Q: What is the target, and where does the binder sit?

A: The target is a bacterial ACR family protein, possibly just one domain of it. A minibinder of 65 residues lays two helices across a site made of strands and loops. Every structure and binding outcome here is a computed prediction, and none comes from an experiment.

Q: Here is the target sequence: MLCGYVYSDAKEVCIKEACVEAEIASTDLEKQQGLMERETLAQDGGMLFVFEEEKVRTFWMKNMRFPLDIIWVDADKRIVDIHENVPPCHGSCPANICEFPVKFVLEVNSGFVERNKIQVGDTLEF

And here is the starting binder: MTKEERIREAERDVEKSMRDFYEAQDNYEKAPPGLAGRQAFKRMMENLEIWEDMTERLYFVRQAQ

Here is the predicted structure of the unmutated complex.
């Protein structure tokens, strides 16, 4: 097993007063896996995707088991877009595309954004 | 070309690349397993990258002054 090579790092990521304990996905393998096949995500859990460059990116909900809020973040750690309540997908999956270049993406449980009144323009701390 | 014409051209490119991606996705879902399926998947992912590229280019065309 290569479990020691699958990055298990977690980092506190805060937006305003709301914080999640986010797993970090930084390698291509970690980013491809994401939260796929997971049955649940702790309410204060998440996954922070870290990219080498600021670019337009897409995310799929293929093989997810629960809905997510997807928070799209630029290189200055500022939220540029939010896709709320993105459902898991069966069969043909729409790609979720952000029209703005991003360097980070934070995935959290559906409802996090609304509950904490998170908005485009807010800044992530991590 | 004018900036407005460049924007409209880039918007058409985004729309076309999006349609090309969904067509490639449909082809992948209909492909038999094995080599044909893996090739269809690769083509789908190539089209996704093009759609991302066109979307990014539109962003920069809009930013230009």
């Amino acid at each position: 097993m290569l479990c020691g090579y699958v990055y298990s790092d977690a980092k506190e990521v805060c937006i305003k007063e709301a914080c999640v304990e986010a797993e970090i996905a930084s390698t291509d393998l970690e980013k491809q896996q994401g939260l796929m096949e997971r049955e649940t995500l702790a309410q204060d859990g998440g996954m922070l995707f870290v990219f080498e460059e600021e670019k337009v990116r897409t995310f799929w909900m293929k093989n997810m088991r629960f809905p997510l809020d997807i928070i799209w973040v630029d290189a200055d750690k500022r939220i540029v877009d939010i896709h709320e309540n993105v459902p898991p997908c069966h069969g043909s999956c729409p790609a979720n595309i952000c029209e703005f270049p991003v360097k980070f993406v934070l995935e959290v449980n559906s409802g996090f954004v609304e509950r904490n009144k998170i908005q485009v323009g807010d800044t992530l701390e991590f | 070309m004018t900036k407005e014409e460049r924007i409209r051209e880039a918007e058409r490119d985004v729309e076309k690349s999006m349609r090309d991606f969904y067509e490639a996705q449909d082809n992948y879902e209909k492909a038999p397993p094995g080599l044909a399926g893996r090739q269809a998947f690769k083509r789908m992912m190539e089209n996704l990258e093009i759609w991302e590229d066109m979307t990014e280019r539109l962003y920069f065309v809009r930013q230009a002054q």

How do they meet?

A: The binder's first helix follows the target loop from Gly91 to Ala95. Its second crosses the target's Val56 to Thr58 and Ile97 to Pro101, and both helices reach the target's Trp60.

Q: The starting binder is the current lead, then. What happens with arginine in place of Leu48, leucine in place of Trp51, isoleucine in place of Tyr59 and lysine in place of Phe60, all on its second helix?

A: That ranks lower. Arg48 hydrogen bonds to the target's Thr58 but leaves its Trp60. The smaller residues at 51 and 59 give up the target's Ala95, Ile97, Phe100 and Pro101, while binder position 60 has no steady partner either way. Lost nonpolar contact may outweigh the polar gains.

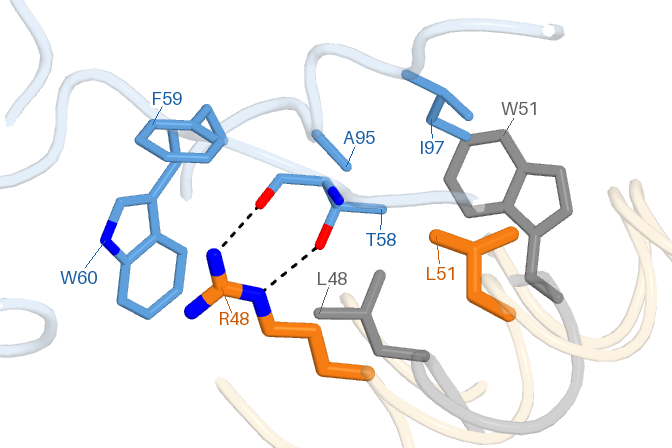
Arginine in place of Leu48 and leucine in place of Trp51, old side chains gray and new orange, with target Thr58, Trp60 and Ile97 in blue. Here and below, any dashes link polar atoms that lie close in one sampled model; some don't hold up in repeat predictions, and the text doesn't count them.

Q: What about leucine in place of both Gln25 and Glu29 on the first helix, with glutamine in place of Glu52 and phenylalanine in place of Glu56 on the second?

A: It ranks far lower, and the binder cannot be placed reliably. In the current lead, Gln25, Glu52 and Glu56 hydrogen bond to the target backbone at Cys93, Thr58 and Val56 respectively. Leucine and phenylalanine side chains cannot form such bonds, which probably contributes.

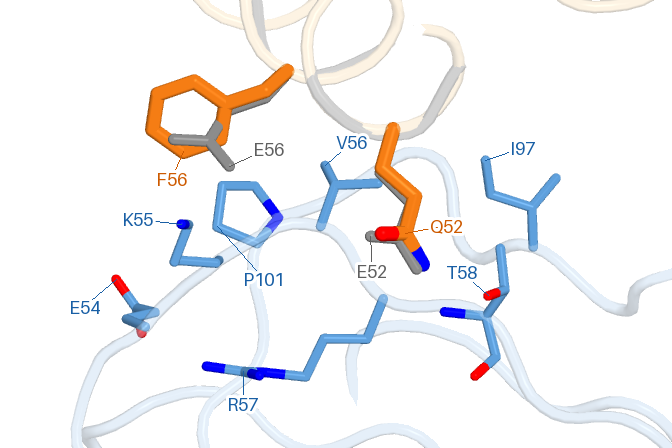
Binder Gln52 and Phe56, overlaid on the earlier pose, near target Val56 and Thr58.

Q: And valine in place of Leu48, aspartate in place of Glu52 and isoleucine in place of Glu56?

A: The calculation strongly disfavors it, leaving no dependable arrangement to inspect. Aspartate keeps Glu52's charge but is a carbon shorter, so it may fall short of the target's Thr58. The other mutations could matter too.

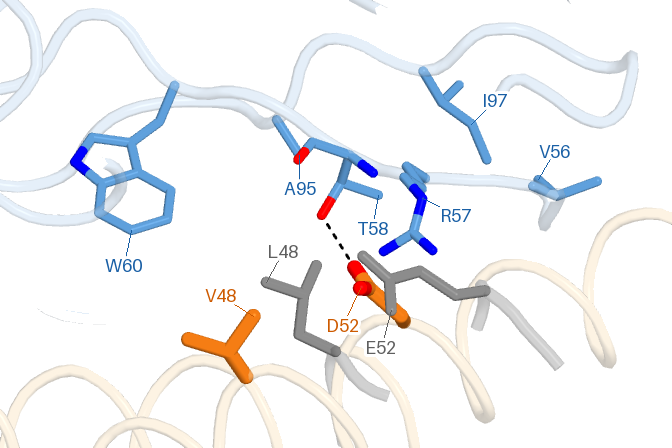
The mutations to Asp52 and Val48, with target Thr58 and Trp60.

Q: How does a round with tyrosine in place of Phe21, glutamate in place of Leu35 and alanine in place of Leu48 fare?

A: It ranks about level, so the current lead stays. Positions 21 and 48 lose the target's Trp60, and 35 remains without a steady contact. Possibly in compensation, binder Gln25 reaches that tryptophan, and binder Asp53 forms a salt bridge with target Lys55.

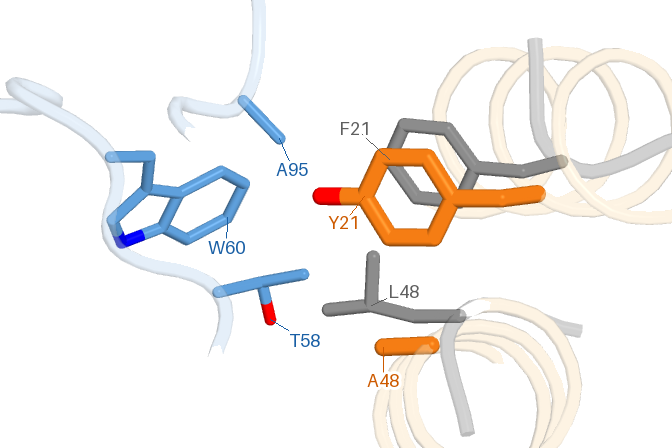
The mutations to Tyr21 and Ala48, with target Thr58, Trp60 and Ala95.

Q: Suppose the binder has arginine in place of Phe21, lysine in place of Leu48 and serine in place of Thr55?

A: It ranks much worse, and its placement is uncertain. Positive charges replace nonpolar groups that rest on the target's Trp60, while serine trims a side chain nestled against the target's Val56 and Ile97. Either change plausibly spoils the fit.

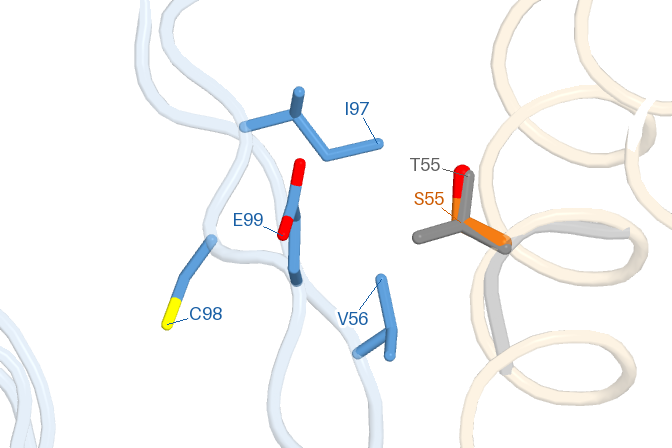
Serine in place of Thr55, overlaid on the earlier pose, near target Val56 and Ile97.

Q: What comes of histidine in place of both Glu29 and Leu48, methionine in place of Glu52 and lysine in place of Glu56?

A: This is heavily disfavored, and no trustworthy complex emerges. Methionine lacks the carboxylate that bonds to the target's Thr58, and lysine might be repelled by the target's Lys55 and Arg57.

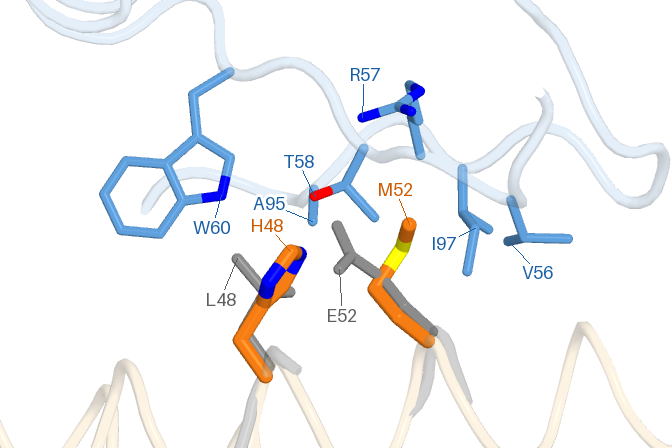
Binder Met52 and His48, overlaid on the earlier pose, near target Thr58 and Trp60.

Q: How about histidine in place of Tyr22, glutamate in place of Gln25 and phenylalanine in place of Tyr59?

A: That ranks worse. His22 loses the tyrosine's contact with target Pro94 and its hydrogen bond to the backbone of target Ala95. Glu25 keeps its backbone bond but leaves target Ser92, and Phe59 keeps its partners, so the first helix is the likelier cause.

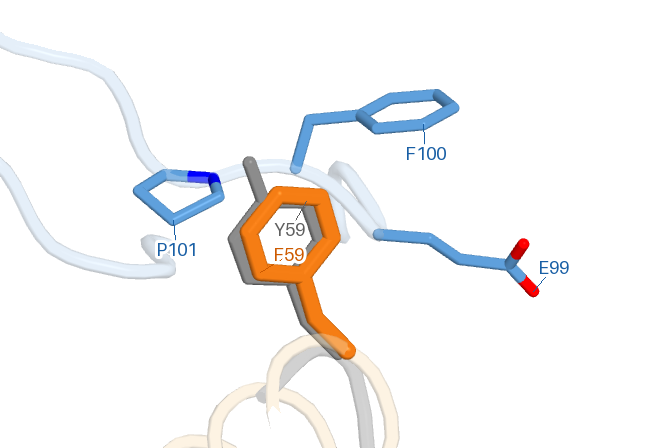
Phenylalanine in place of Tyr59, with target Phe100 and Pro101.

Q: On the second helix, what about valine in place of Trp51, leucine in place of both Thr55 and Tyr59, and aspartate in place of Glu56?

A: The design ranks far lower and has no reliable docked position. Removing the rings that cover the target's Ile97, Phe100 and Pro101 may be costly, though the mutations cannot be judged separately.

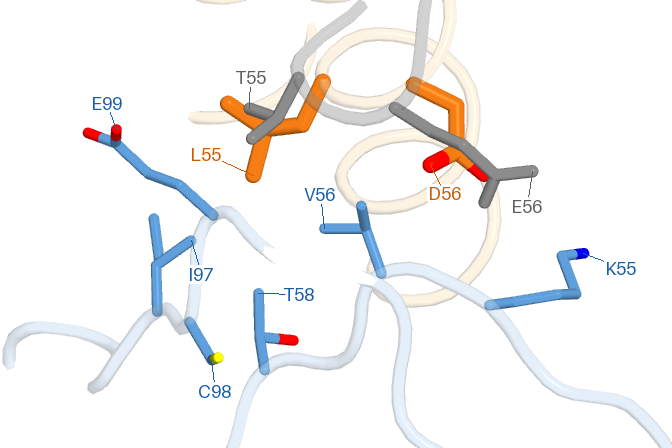
The mutations to Leu55 and Asp56, with target Val56, Ile97 and Glu99.

Q: On the first helix, what about tyrosine in place of Phe21, tryptophan in place of Tyr28 and aspartate in place of Glu29?

A: It ranks higher and becomes the current lead. Tyr21 keeps the target's Ala95 but leaves its Trp60. The larger Trp28 grazes target Trp60 and Lys62, where tyrosine has no steady contact, and Asp29 hydrogen bonds to target Ser92, which Glu29 only rests against. Either addition could help.

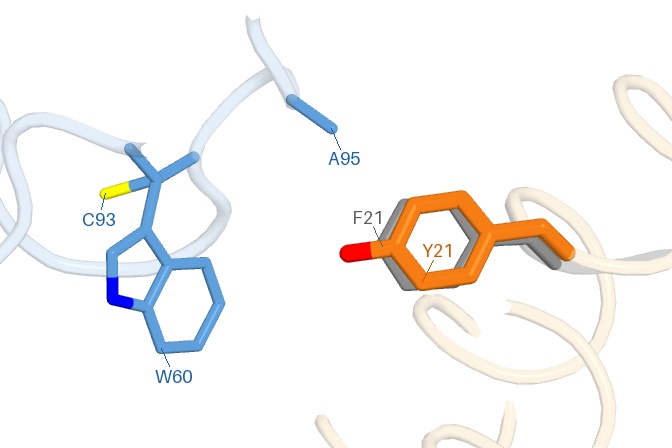
Tyrosine in place of Phe21, with target Trp60, Cys93 and Ala95.

Q: From there, how do glutamate in place of Tyr21, alanine in place of Glu52 and phenylalanine in place of Glu56 do?

A: They are strongly disfavored, with the binder's position unresolved. Likely costs are a charge beside the target's nonpolar Ala95 and the removal of side chains that hydrogen bond to its Val56 and Thr58.

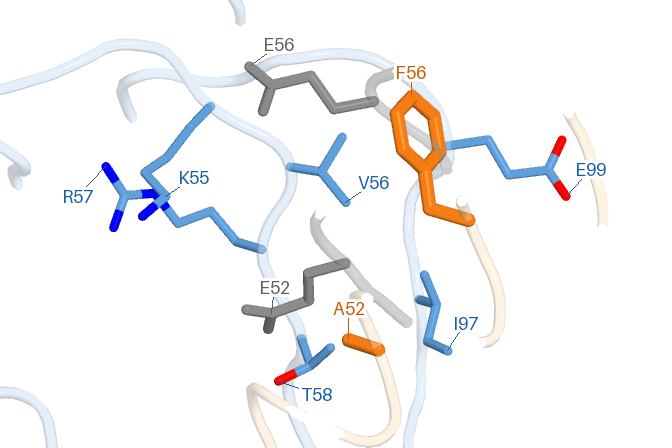
The mutations to Ala52 and Phe56, with target Val56, Arg57 and Thr58.

Q: And methionine in place of Gln25, asparagine in place of both Asp53 and Glu56, and glutamine in place of Arg62?

A: That ranks far worse. Met25 lies against target Ser92 and Cys93 without glutamine's backbone bond, although binder Tyr21 picks one up. Asn56 still bonds to target Val56, while faint contacts with target Lys55 and Glu99 disappear. These modest shifts do not fully explain so large a drop.

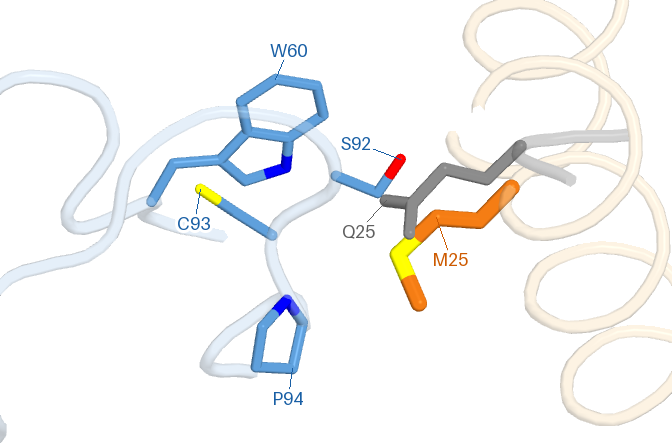
Methionine in place of Gln25, with target Ser92 and Cys93.

Q: What does the calculation make of glutamate in place of Asp29 and valine in place of both Leu48 and Thr55?

A: It favors them, and all three join the current lead. The longer Glu29 bonds to the backbone of target Ser92 as well as its side chain. Val48 still meets target Thr58, and Val55 keeps target Val56, Ile97 and Glu99. Trading threonine's hydroxyl for a methyl may suit that largely nonpolar patch.

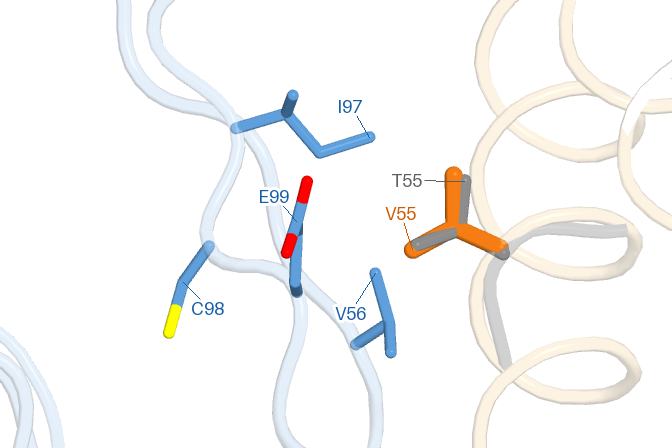
Valine in place of Thr55, with target Val56, Ile97 and Glu99.

Q: What follows from aspartate in place of Glu52, tryptophan in place of Asp53 and methionine in place of Arg62?

A: The design ranks much lower, with no credible placement. Asp53 and Arg62 only brush the target, so suspicion falls on shortening Glu52, the partner of target Thr58. A bulky tryptophan could also interfere.

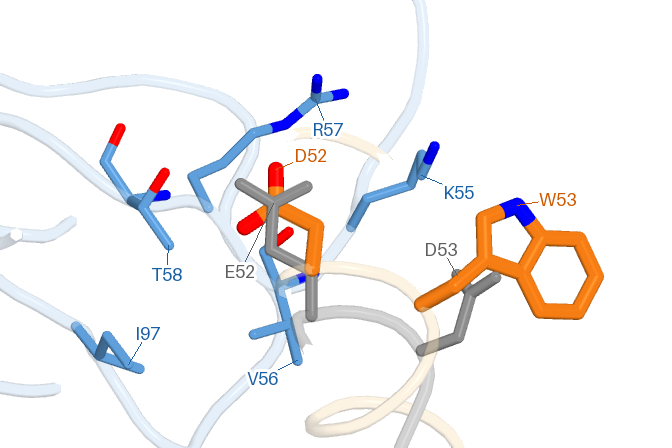
The mutations to Asp52 and Trp53, with target Lys55 and Thr58.

Q: How about arginine in place of Tyr21, histidine in place of Glu29, alanine in place of Glu56 and leucine in place of Tyr59?

A: This ranks far worse, and the new contacts are too uncertain to read. The replaced residues hold the target's Ala95, Ser92, Val56 and Phe100, so the damage may be spread across the interface.

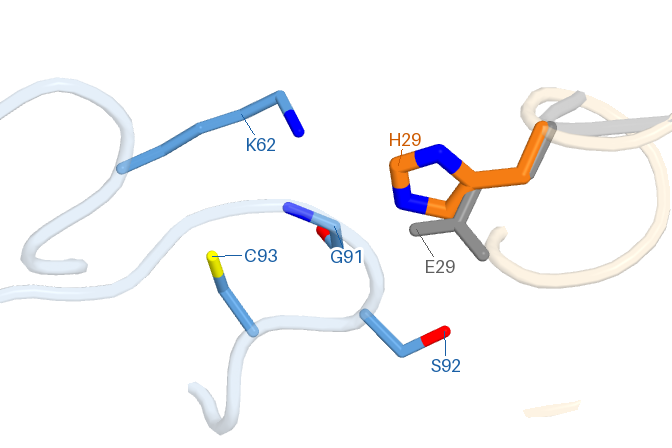
Histidine in place of Glu29, overlaid on the earlier pose, near target Gly91 and Ser92.

Q: And a round with arginine in place of Gln25, methionine in place of Glu52 and threonine in place of Tyr59?

A: The calculation heavily disfavors it and settles on no clear complex. Glu52's bonds to target Thr58 and Tyr59's cover of target Phe100 and Pro101 are presumably lost, obscuring whatever arginine does.

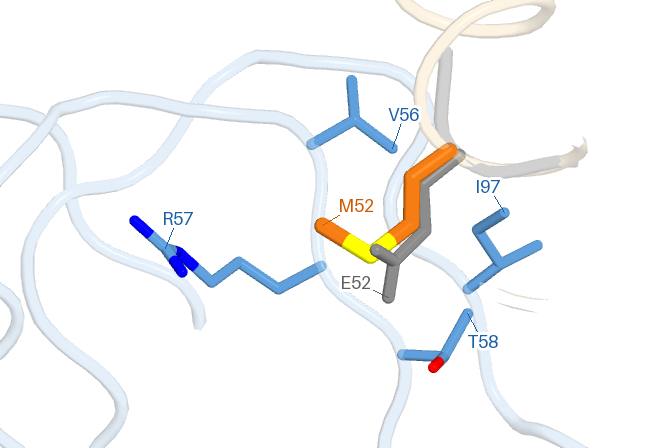
Methionine in place of Glu52, overlaid on the earlier pose, near target Arg57 and Thr58.

Q: What about glutamine in place of Met1, alanine in place of Glu4, phenylalanine in place of Tyr21 and arginine in place of Gln25?

A: That ranks better and takes over as the current lead. Arg25 preserves the backbone bond to target Cys93, and its long side chain also lies against the target's Trp60, Ser92 and Cys93. Phe21 keeps target Ala95, while positions 1 and 4, at the binder's tip, make no steady contact. Arginine is a plausible contributor, but is not tested alone.

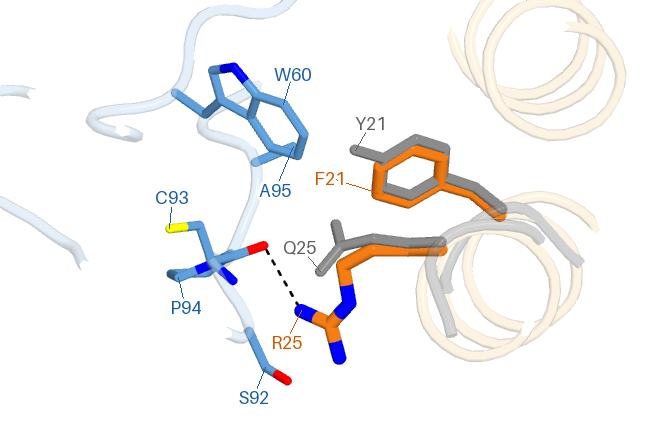
The mutations to Arg25 and Phe21, with target Trp60, Cys93 and Ala95.

Q: How do serine in place of Glu29, tyrosine in place of Glu52 and tryptophan in place of Glu56 fare?

A: They rank far lower, without a dependable binding geometry. Large rings probably cannot reproduce the glutamates' bonds to target Val56 and Thr58, and serine may be too short to reach target Ser92.

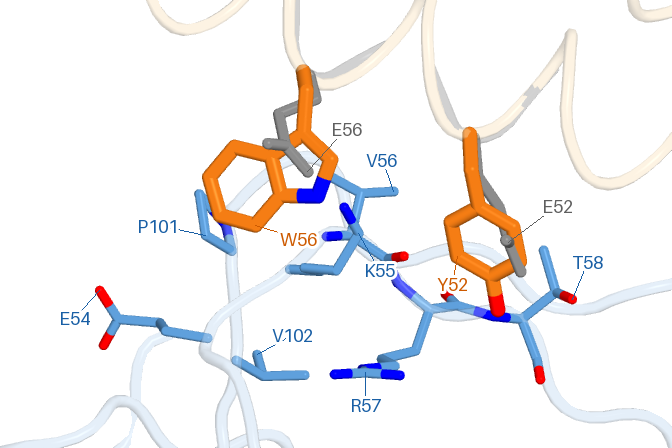
Binder Tyr52 and Trp56, overlaid on the earlier pose, near target Val56 and Thr58.

Q: And phenylalanine in place of Arg25, tyrosine in place of Trp28 and leucine in place of Trp51?

A: That is strongly disfavored. Phe25 loses target Trp60 and the bond to target Cys93, Tyr28 only skims target Lys62, and Leu51 keeps target Ile97 but not Ala95. Binder Glu56 also loses its backbone bond, suggesting a looser fit along both helices.

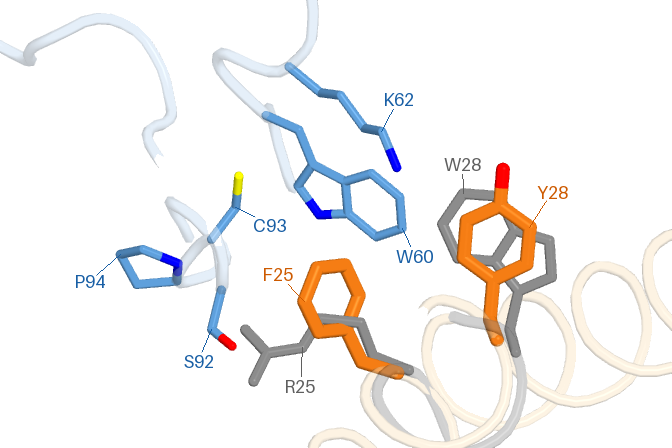
The mutations to Phe25 and Tyr28, with target Trp60, Lys62 and Cys93.

Q: Which design ranks best overall?

A: The current lead, which ranks far above the start and has a confidently predicted interface. It carries Gln1, Ala4, Arg25, Trp28, Val48 and Val55, with Phe21 and Glu29 restored. Its sequence is: QTKAERIREAERDVEKSMRDFYEARDNWEKAPPGLAGRQAFKRMMENVEIWEDMVERLYFVRQAQ

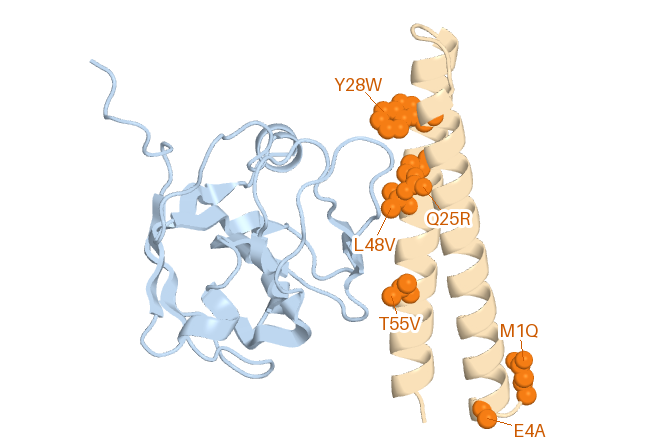
The whole final complex, target pale blue and binder pale orange, with side chains that differ from the start as orange spheres.

Q: So what does this target want from a binder?

A: The predictions favor polar side chains that reach its backbone, surrounded by nonpolar contacts. On the first helix, that means arginine at 25 for target Cys93 and Trp60, glutamate at 29 for the side chain of target Ser92, and aromatic rings at 21, 22 and 28 for target Ala95, Pro94 and Lys62.

On the second helix, they favor glutamates at 52 and 56 for target Thr58 and Val56, compact valines at 48 and 55, and tryptophan at 51 over target Ala95 and Ile97. Tyr59 covers target Phe100 and Pro101, and Met44, never varied, meets target Trp60.

They disfavor designs that replace Glu52 or Glu56, even with aspartate, shrink Tyr22, Trp51 or Tyr59, put a charge at 21, or make 25 nonpolar. Because the mutations come in groups, each of these preferences remains an inference.